# Changing a minibinder against a Lactobacillus phosphotriesterase

The target was a phosphotriesterase from an unclassified Lactobacillus.

Target sequence: MRQFKFRDWGTKPRTMLRFIKPGDIFSFQIEDNLFGFGQIIADSMMGHSAEIFDYFNSSPEISKDNIIGAKRLISPIILDSYTLFDNKLEGDWRIIGHEENYKPKDVDGFFFKYGDPISKKVDLLGSVTSTNAKEAEKYPYYTSQSDHDIKNLIQLQSLENGTNN

Starting binder sequence: MRRPRIRPIDPPGFVDPRYELSVLGEAYIGTARFLYYFAIDLLGLEDPPDLDDDEDDESIEAKIEELLRRWEARQ

Here is the predicted structure of the unmutated complex.
């Protein structure tokens, strides 16, 4: 049984990088009355791998049932965890909960490439293995996503889903 | 042999413009602010100062260049 602990948006306005852990639930403010949500999958050399839920709310609150029922809005990404969560000023991204005894699911088959030339790939759990440029043609580059990057990816996904047909 | 460097890869005026950090035979892409702290951790550098919250990308880029220069001098 999946068990969660939650915190109010105002309780913890920043989280230092070393305290972000797999299973943490986060929220991010898109507009005055629009918040997105996601979950940290694992540590990564370039930040944290994470999934963004297809659930949105007018406030930074999400229930256990919302999390369990949610799907990934986009393919998992690497978060720029330092600049998103560890801002000295109050930021738009906050850790609002944690899943106890978290075990990430649906993590196989996702890779990010890097190297000059391309020679390495990183999975969602942070494991690095060898690759080459031909194999890695389909892998996204291993780079952390900023607030703007992520909000742009969400907007593009909305267009692809036909909300602007 | 490639010298360690940082360079912008997005045009001026982009929101959260990306940079390329080249060091230890690898290239890493991220924002300047992220790469500053990433380089400190990757290279094992001693307690460099925190960036100001309002520090702009050009200032951060210059600080990364100084970190790389000091690291290279110790090799």
């Amino acid at each position: 049984m999946r068990q969660f602990k939650f915190r109010d948006w105002g309780t913890k306005p920043r989280t230092m990088l070393r305290f972000i852990k797999p299973g943490d639930i986060f929220s991010f403010q898109i507009e005055d009355n629009l918040f997105g949500f996601g979950q940290i999958i694992a540590d990564s050399m370039m930040g944290h791998s994470a999934e963004i839920f297809d659930y949105f709310n007018s406030s930074p609150e999400i229930s256990k049932d919302n999390i369990i029922g949610a799907k990934r809005l986009i393919s998992p990404i690497i978060l720029d965890s330092y600049t998103l969560f560890d801002n000295k000023l109050e930021g738009d991204w906050r850790i609002i909960g944690h899943e106890e005894n978290y075990k990430p699911k649906d993590v196989d088959g996702f890779f990010f490439k890097y190297g000059d030339p391309i020679s390495k790939k990183v999975d969602l759990l942070g494991s690095v293995t060898s690759t080459n440029a031909k194999e890695a043609e389909k892998y996204p580059y291993y780079t952390s996503q900023s607030d703007h990057d992520i909000k742009n990816l969400i907007q593009l996904q909305s267009l692809e889903n036909g909300t602007n047909n | 042999m490639r010298r360690p460097r940082i360079r912008p890869i997005d045009p001026p005026g982009f929101v959260d413009p990306r940079y390329e950090l080249s060091v230890l035979g690898e290239a890493y892409i991220g924002t300047a602010r992220f790469l500053y702290y990433f380089a400190i951790d990757l290279l094992g550098l001693e307690d460099p100062p925190d960036l100001d919250d309002d520090e702009d990308d050009e200032s951060i880029e210059a600080k990364i260049e100084e970190l790389l220069r000091r690291w290279e001098a110790r090799q």

All structures and binding outcomes here were computed, and none was measured.

## Design 1: R18N

Changing a binder loop with R18N left predicted affinity about the same. R18 had formed a salt bridge with target D149, whereas the shorter, neutral asparagine hydrogen-bonded to target T143. Binder P12 gained packing on target Y141, and binder F14 on target T143 and Q145, while binder R33 lost its packing on target T83. The gains and losses may have cancelled. The starting design remained the incumbent, the best design so far.

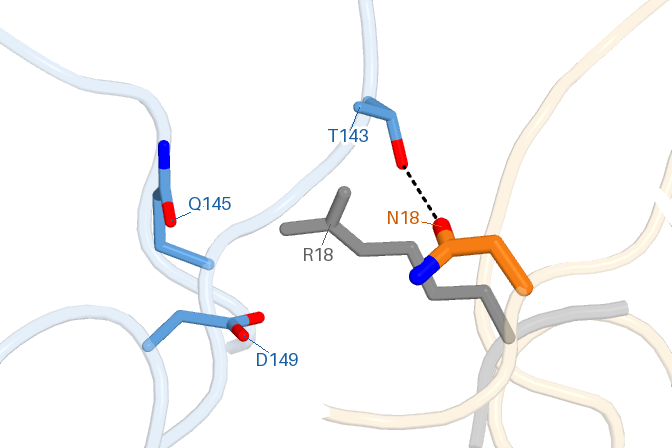
R18N beside target T143, Q145 and D149, with the old side chain gray, the new one orange and target residues blue. These views use one predicted model apiece and draw its polar contacts as dashes; the description keeps to bonds found in a majority of the models.

## Design 2: R33Y

R33Y, in the binder's first helix, was predicted to destabilize the complex. R33 had rested against target T83, but with tyrosine the binder could not be placed reliably. A rigid aromatic ring may fit this spot less easily than a flexible arginine. The change was dropped.

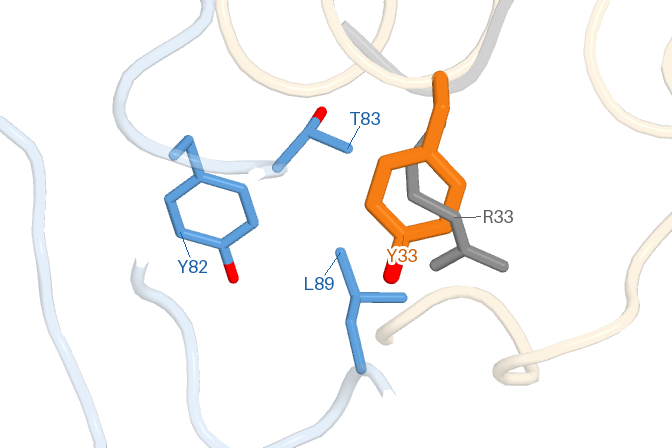
R33Y with target Y82, T83 and L89.

## Design 3: F38L

Predicted affinity decreased with F38L, in the same helix. F38 had lain against target M45 and M46, and the leucine variant had no dependable docking position. Methionines pack well against aromatic rings, so the smaller, branched leucine probably covered them less effectively. The incumbent kept F38.

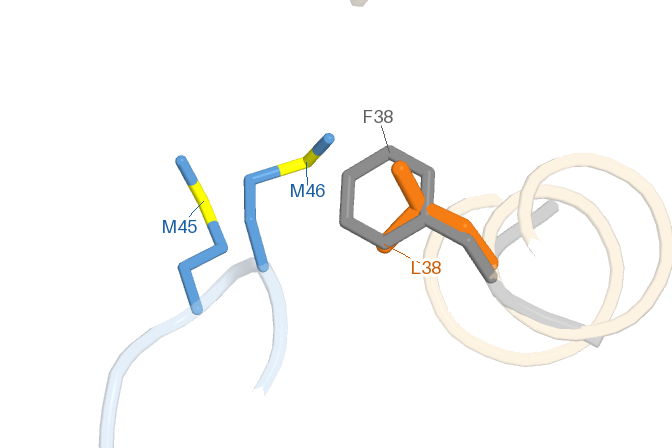
F38L laid onto the earlier design's pose, next to target M45 and M46.

## Design 4: F34K

The helix change F34K lowered predicted affinity and was discarded. F34 had contacted target M46 and D80. Although lysine could in principle pair with the aspartate, no trustworthy arrangement of the complex emerged. Losing the ring's broad nonpolar surface plausibly cost more than a new charge could repay.

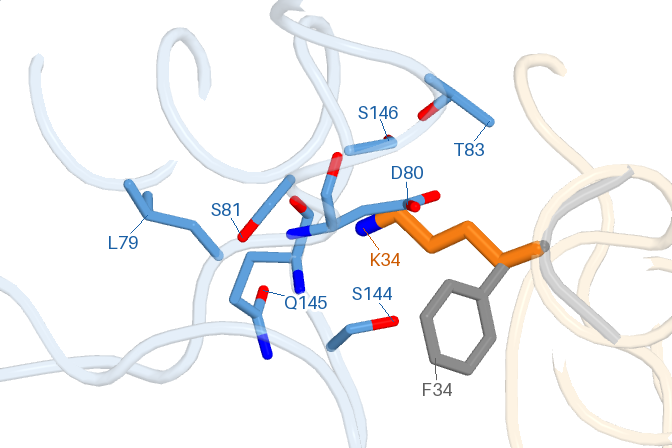
F34K laid onto the earlier design's pose, among target residues including D80, T83 and S144.

## Design 5: E26R

With E26R, in the binder's third strand, the complex was predicted to be less stable. E26 had packed against target Y114 and formed a salt bridge with target K120. The variant's placement was uncertain, but reversing the charge would be expected to turn attraction to that lysine into repulsion. E26 stayed.

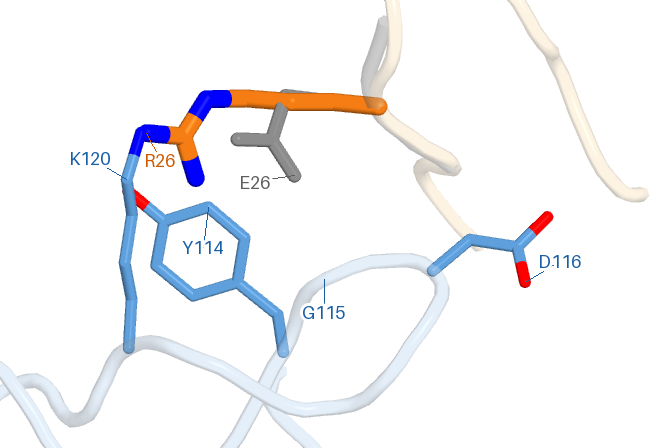
E26R laid onto the earlier design's pose, with target Y114, G115, D116 and K120.

## Design 6: G25Y and D53R

Two loop changes, G25Y and D53R, together decreased predicted affinity. Binder G25 had made no consistent target contact, and binder D53 had leaned on target K88. The prediction did not settle on a binding mode. Replacing glycine might have strained a turn, or arginine might have repelled the lysine, but the effects could not be separated. Neither change was kept.

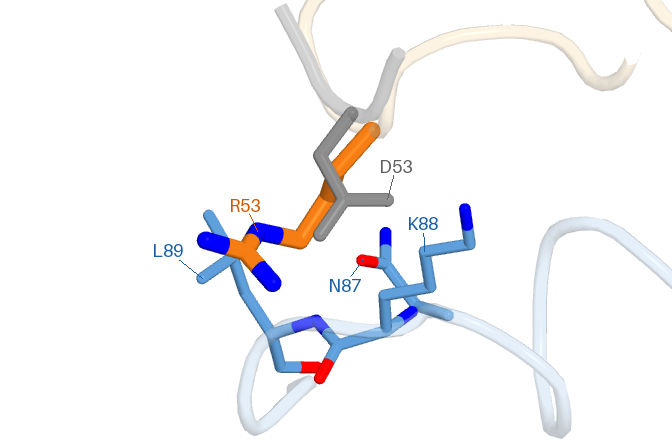
D53R laid onto the earlier design's pose, near target N87, K88 and L89.

## Design 7: F38Y

F38Y added a hydroxyl to a ring in the first helix and was predicted to destabilize the complex. The original packing against target M45 and M46 gave way to an uncertain placement, perhaps because a polar group is costly to bury beside methionines. Together with F38L, this suggested a preference for a side chain both aromatic and nonpolar. The incumbent stood.

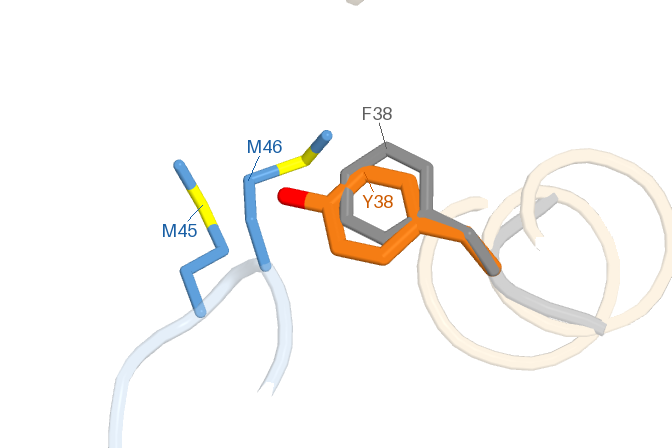
F38Y laid onto the earlier design's pose, beside target M45 and M46.

## Design 8: R18M

Predicted affinity increased greatly with the loop change R18M. Methionine gave up the salt bridge to target D149 and packed against target T143. Nearby, binder F14 gained contacts with target T143 and D149, and binder V15 gained a backbone hydrogen bond to that aspartate. The benefit may therefore have come from better seating of the whole loop. This design became the incumbent.

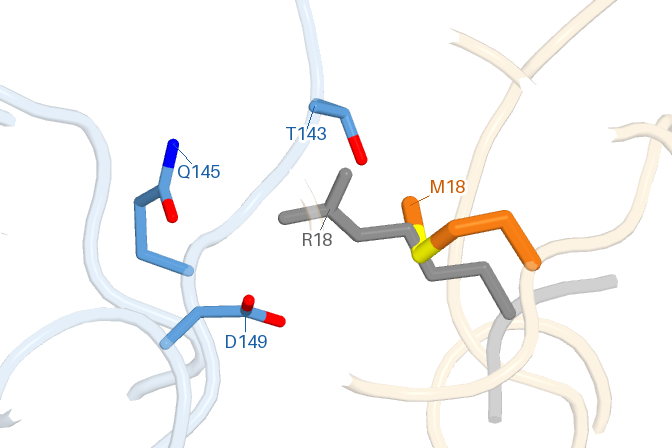
R18M with target T143, Q145 and D149.

## Design 9: V15P

V15P, in the same loop, sharply decreased predicted affinity and was rejected. V15 had nestled against target H148, D149 and N152, with a backbone hydrogen bond to D149, but the variant could not be docked with confidence. Proline lacks an amide hydrogen and restricts the backbone. Either property might have unsettled the loop in this particular sequence.

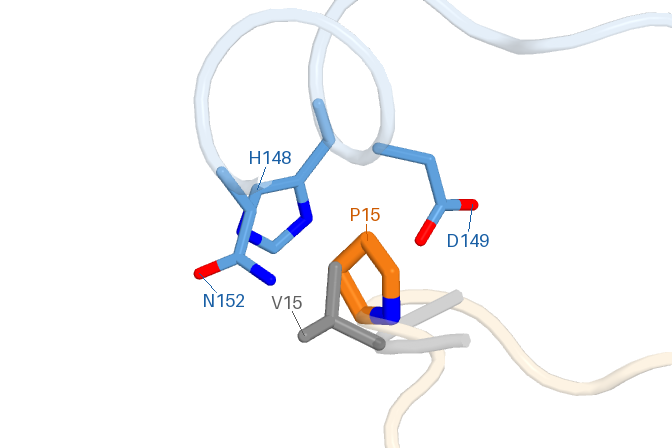
V15P laid onto the earlier design's pose, facing target H148, D149 and N152.

## Design 10: E20Q

In the binder's second strand, E20Q was predicted to stabilize the complex. E20 had placed a negative charge close to target D116. Glutamine, similar in size but neutral, hydrogen-bonded to that aspartate, and binder A27 gained packing against target G115. Turning a repulsion into a hydrogen bond was the likely benefit. The new incumbent carried R18M and E20Q.

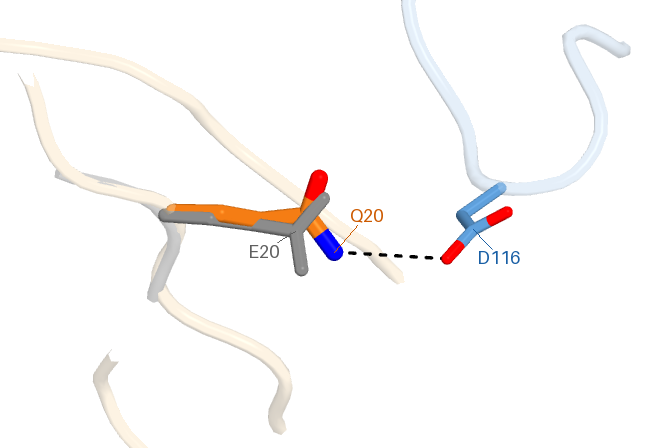
E20Q next to target D116.

## Design 11: I29L

The third-strand change I29L made little difference to predicted affinity. Like isoleucine, leucine packed against target Y141 and T143 and made a backbone hydrogen bond to T143. Binder D16 also gained a backbone hydrogen bond to target D149, without evident benefit. The site seemed to accept either shape of this nonpolar side chain, and the incumbent was retained.

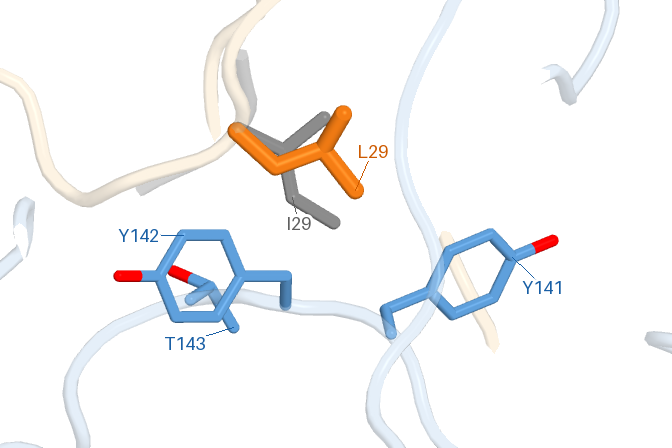
I29L against target Y141, Y142 and T143.

## Design 12: R7H and D50G

Predicted affinity held roughly steady when R7H, in the first strand, was combined with the loop change D50G. Binder R7 had only grazed target D116, as had binder D50 with target Y82, and neither replacement kept a consistent contact. Binder Y28 gained packing on target M46. The lost contacts probably contributed little, and the pair was not adopted.

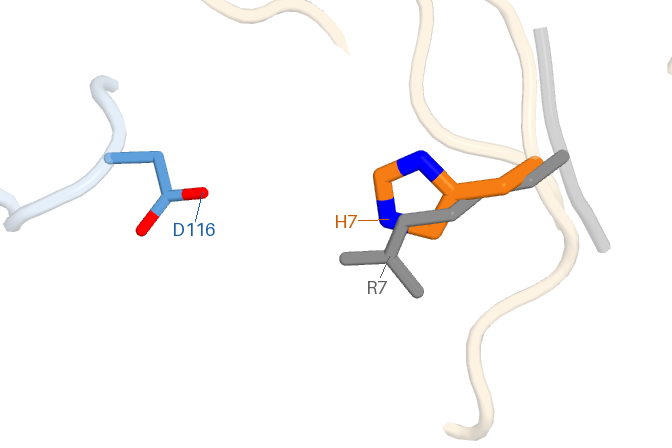
R7H near target D116.

## Design 13: I29A

I29A, in the third strand, was predicted to destabilize the complex severely. Alanine preserved the backbone hydrogen bond to target T143 but lost the packing against target Y141 and T143. New contacts from binder F14, D16 and Y28 did not make up the difference. Given that leucine was tolerated, the position appeared to need nonpolar bulk. The incumbent was unchanged.

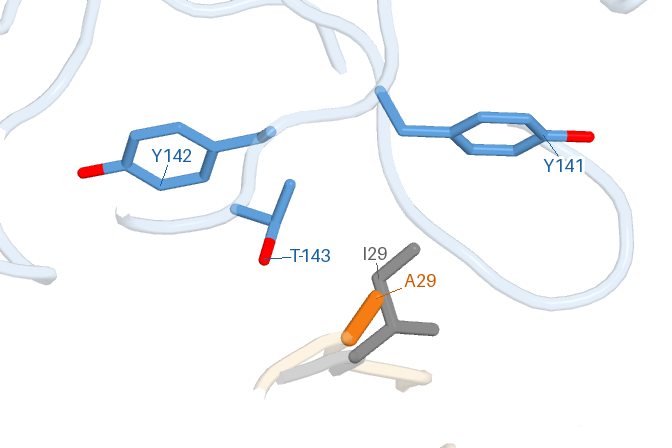
I29A with target Y141, Y142 and T143.

## Design 14: M18R and I29L

Combining M18R in the loop with I29L in the third strand increased predicted affinity. Where methionine had packed on target T143, arginine hydrogen-bonded to T143 and the backbone of target S144, and formed a salt bridge with target D149. L29 kept the isoleucine's contacts. Binder F14 gained packing on target Q145, and binder D16 a backbone hydrogen bond to target D149.

Because I29L alone had been neutral, the gain probably came from arginine, alone or in concert with leucine. R18 now made more polar contacts than in the starting design, suggesting that its value depended on its surroundings. This design became the incumbent, carrying E20Q and I29L with R18 restored.

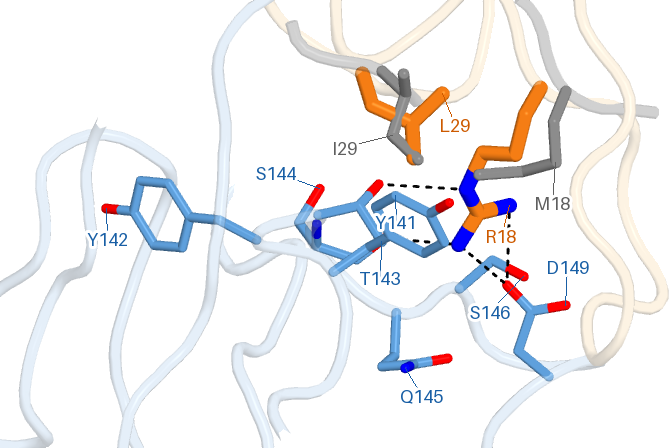
M18R and I29L among target residues including Y141, T143, S144 and D149.

## Design 15: E26K and R33H

A large decrease in predicted affinity followed E26K in the third strand and R33H in the first helix. The binder docked differently, with K26 against target L17 in place of the glutamate's contacts with target Y114 and K120. Binder R33 had brushed target T83 and N87, while histidine found no regular partner. The charge reversal was a reasonable suspect after E26R, though this pair did not isolate it. Both changes were dropped.

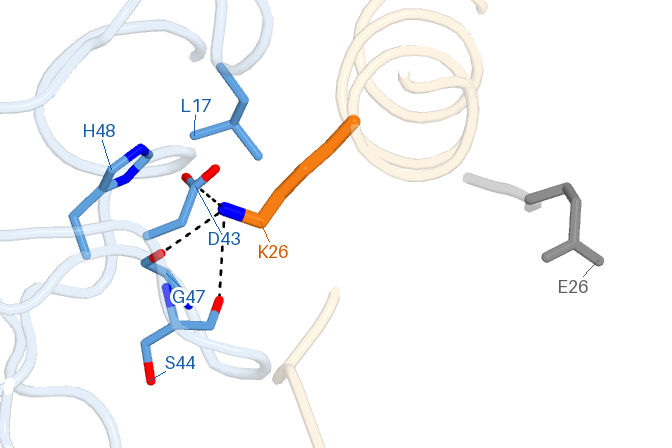
E26K with the old binder laid onto the new pose, near target L17, D43, S44, G47 and H48.

## Design 16: L29R and F34A

The strand change L29R and helix change F34A were together predicted to destabilize the complex strongly. R29 kept the packing on target Y141 and the backbone hydrogen bond to target T143, but no longer packed on T143. F34 had pressed against target M46, D80 and S144, whereas alanine scarcely reached the last two.

Binder P11 and F14 also lost packing, although binder E26, A27 and T31 gained hydrogen bonds. Those bonds apparently could not replace the lost nonpolar contact. Neither change could be blamed alone, and neither was kept.

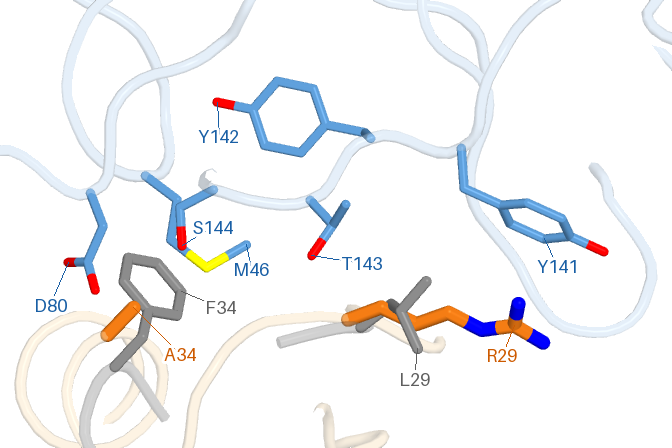
L29R and F34A with target M46, D80, Y141, Y142, T143 and S144.

## Design 17: P11I and R33N

Pairing P11I in a loop with R33N in the first helix left the predicted stability of the complex much as it was. Isoleucine took over proline's packing on target Y141. Asparagine replaced arginine's glancing contacts with a hydrogen bond to target T83, while binder L29 lost packing on target T143. These exchanges seemed roughly even, and the incumbent stayed.

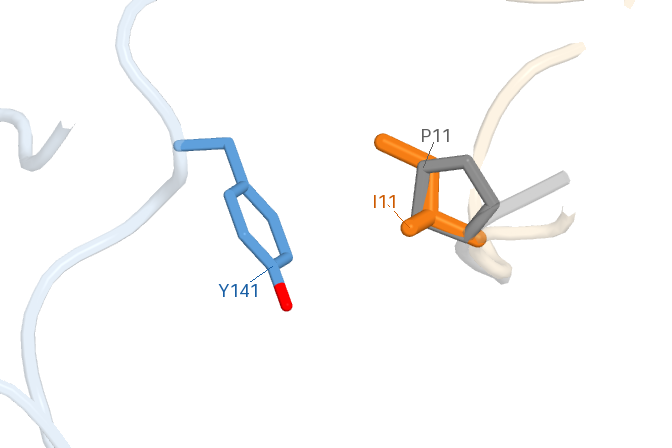
P11I beside target Y141.

## Design 18: V15P

Made on the current incumbent, the loop change V15P left predicted affinity essentially unchanged and was not adopted. Proline retained valine's packing against target H148, D149 and N152 but lost the backbone hydrogen bond. Binder D16 lost hydrogen bonds to target S146 and D149, and binder F14 lost contact with target Q145.

The same change had been very damaging in Design 9, before E20Q, M18R and I29L. Perhaps R18 now anchored the loop, but the contacts did not fully explain the tolerance.

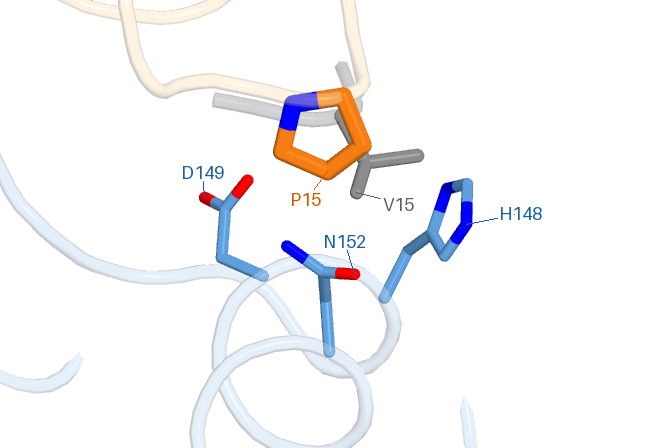
V15P with target H148, D149 and N152.

## The final design: E20Q and I29L

Design 14 was the best overall. It differed from the start only by E20Q and I29L, yet had far higher predicted affinity and a confidently modelled interface.

Final binder sequence: MRRPRIRPIDPPGFVDPRYQLSVLGEAYLGTARFLYYFAIDLLGLEDPPDLDDDEDDESIEAKIEELLRRWEARQ

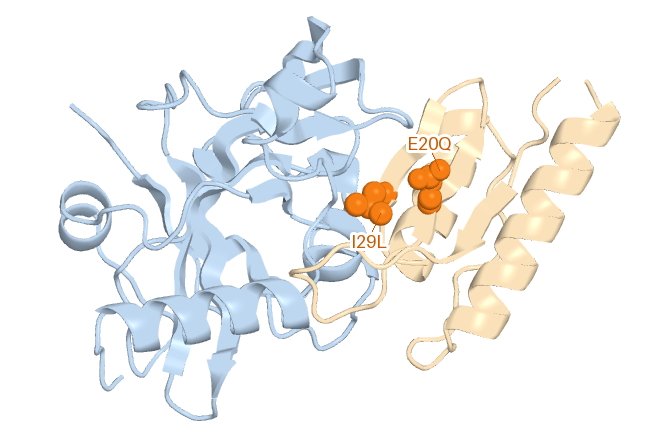
The whole final complex, with the target pale blue, the binder pale orange and the side chains changed by E20Q and I29L as orange spheres.

## What this target wants from a binder

The predictions favored nonpolar packing at two main sites. In the binder's first helix, phenylalanines at 34 and 38 covered target M46 and M45, while the untested Y37 met target Y82. In the third strand, isoleucine or leucine at 29 suited target Y141 and T143.

They also favored matching the local charge, with glutamate at binder position 26 facing target K120 and neutral glutamine at 20 beside target D116.

The binder loop from F14 to R18 engaged target residues between T143 and N152, and its preferences depended on context. Methionine at 18 was favored in the starting sequence, but arginine was favored alongside Q20 and L29. Valine was the safer choice at 15, since proline was tolerated in only one background.

The predictions argued against alanine at binder position 29, leucine or tyrosine at 38, tyrosine at 33, a positive charge at 26 or 34, and a negative charge at 20. Binder positions 7, 11 and 50 looked more permissive in paired changes, and 33 accepted asparagine. Across these designs, extra hydrogen bonds did not rescue predicted affinity once the central nonpolar packing was lost.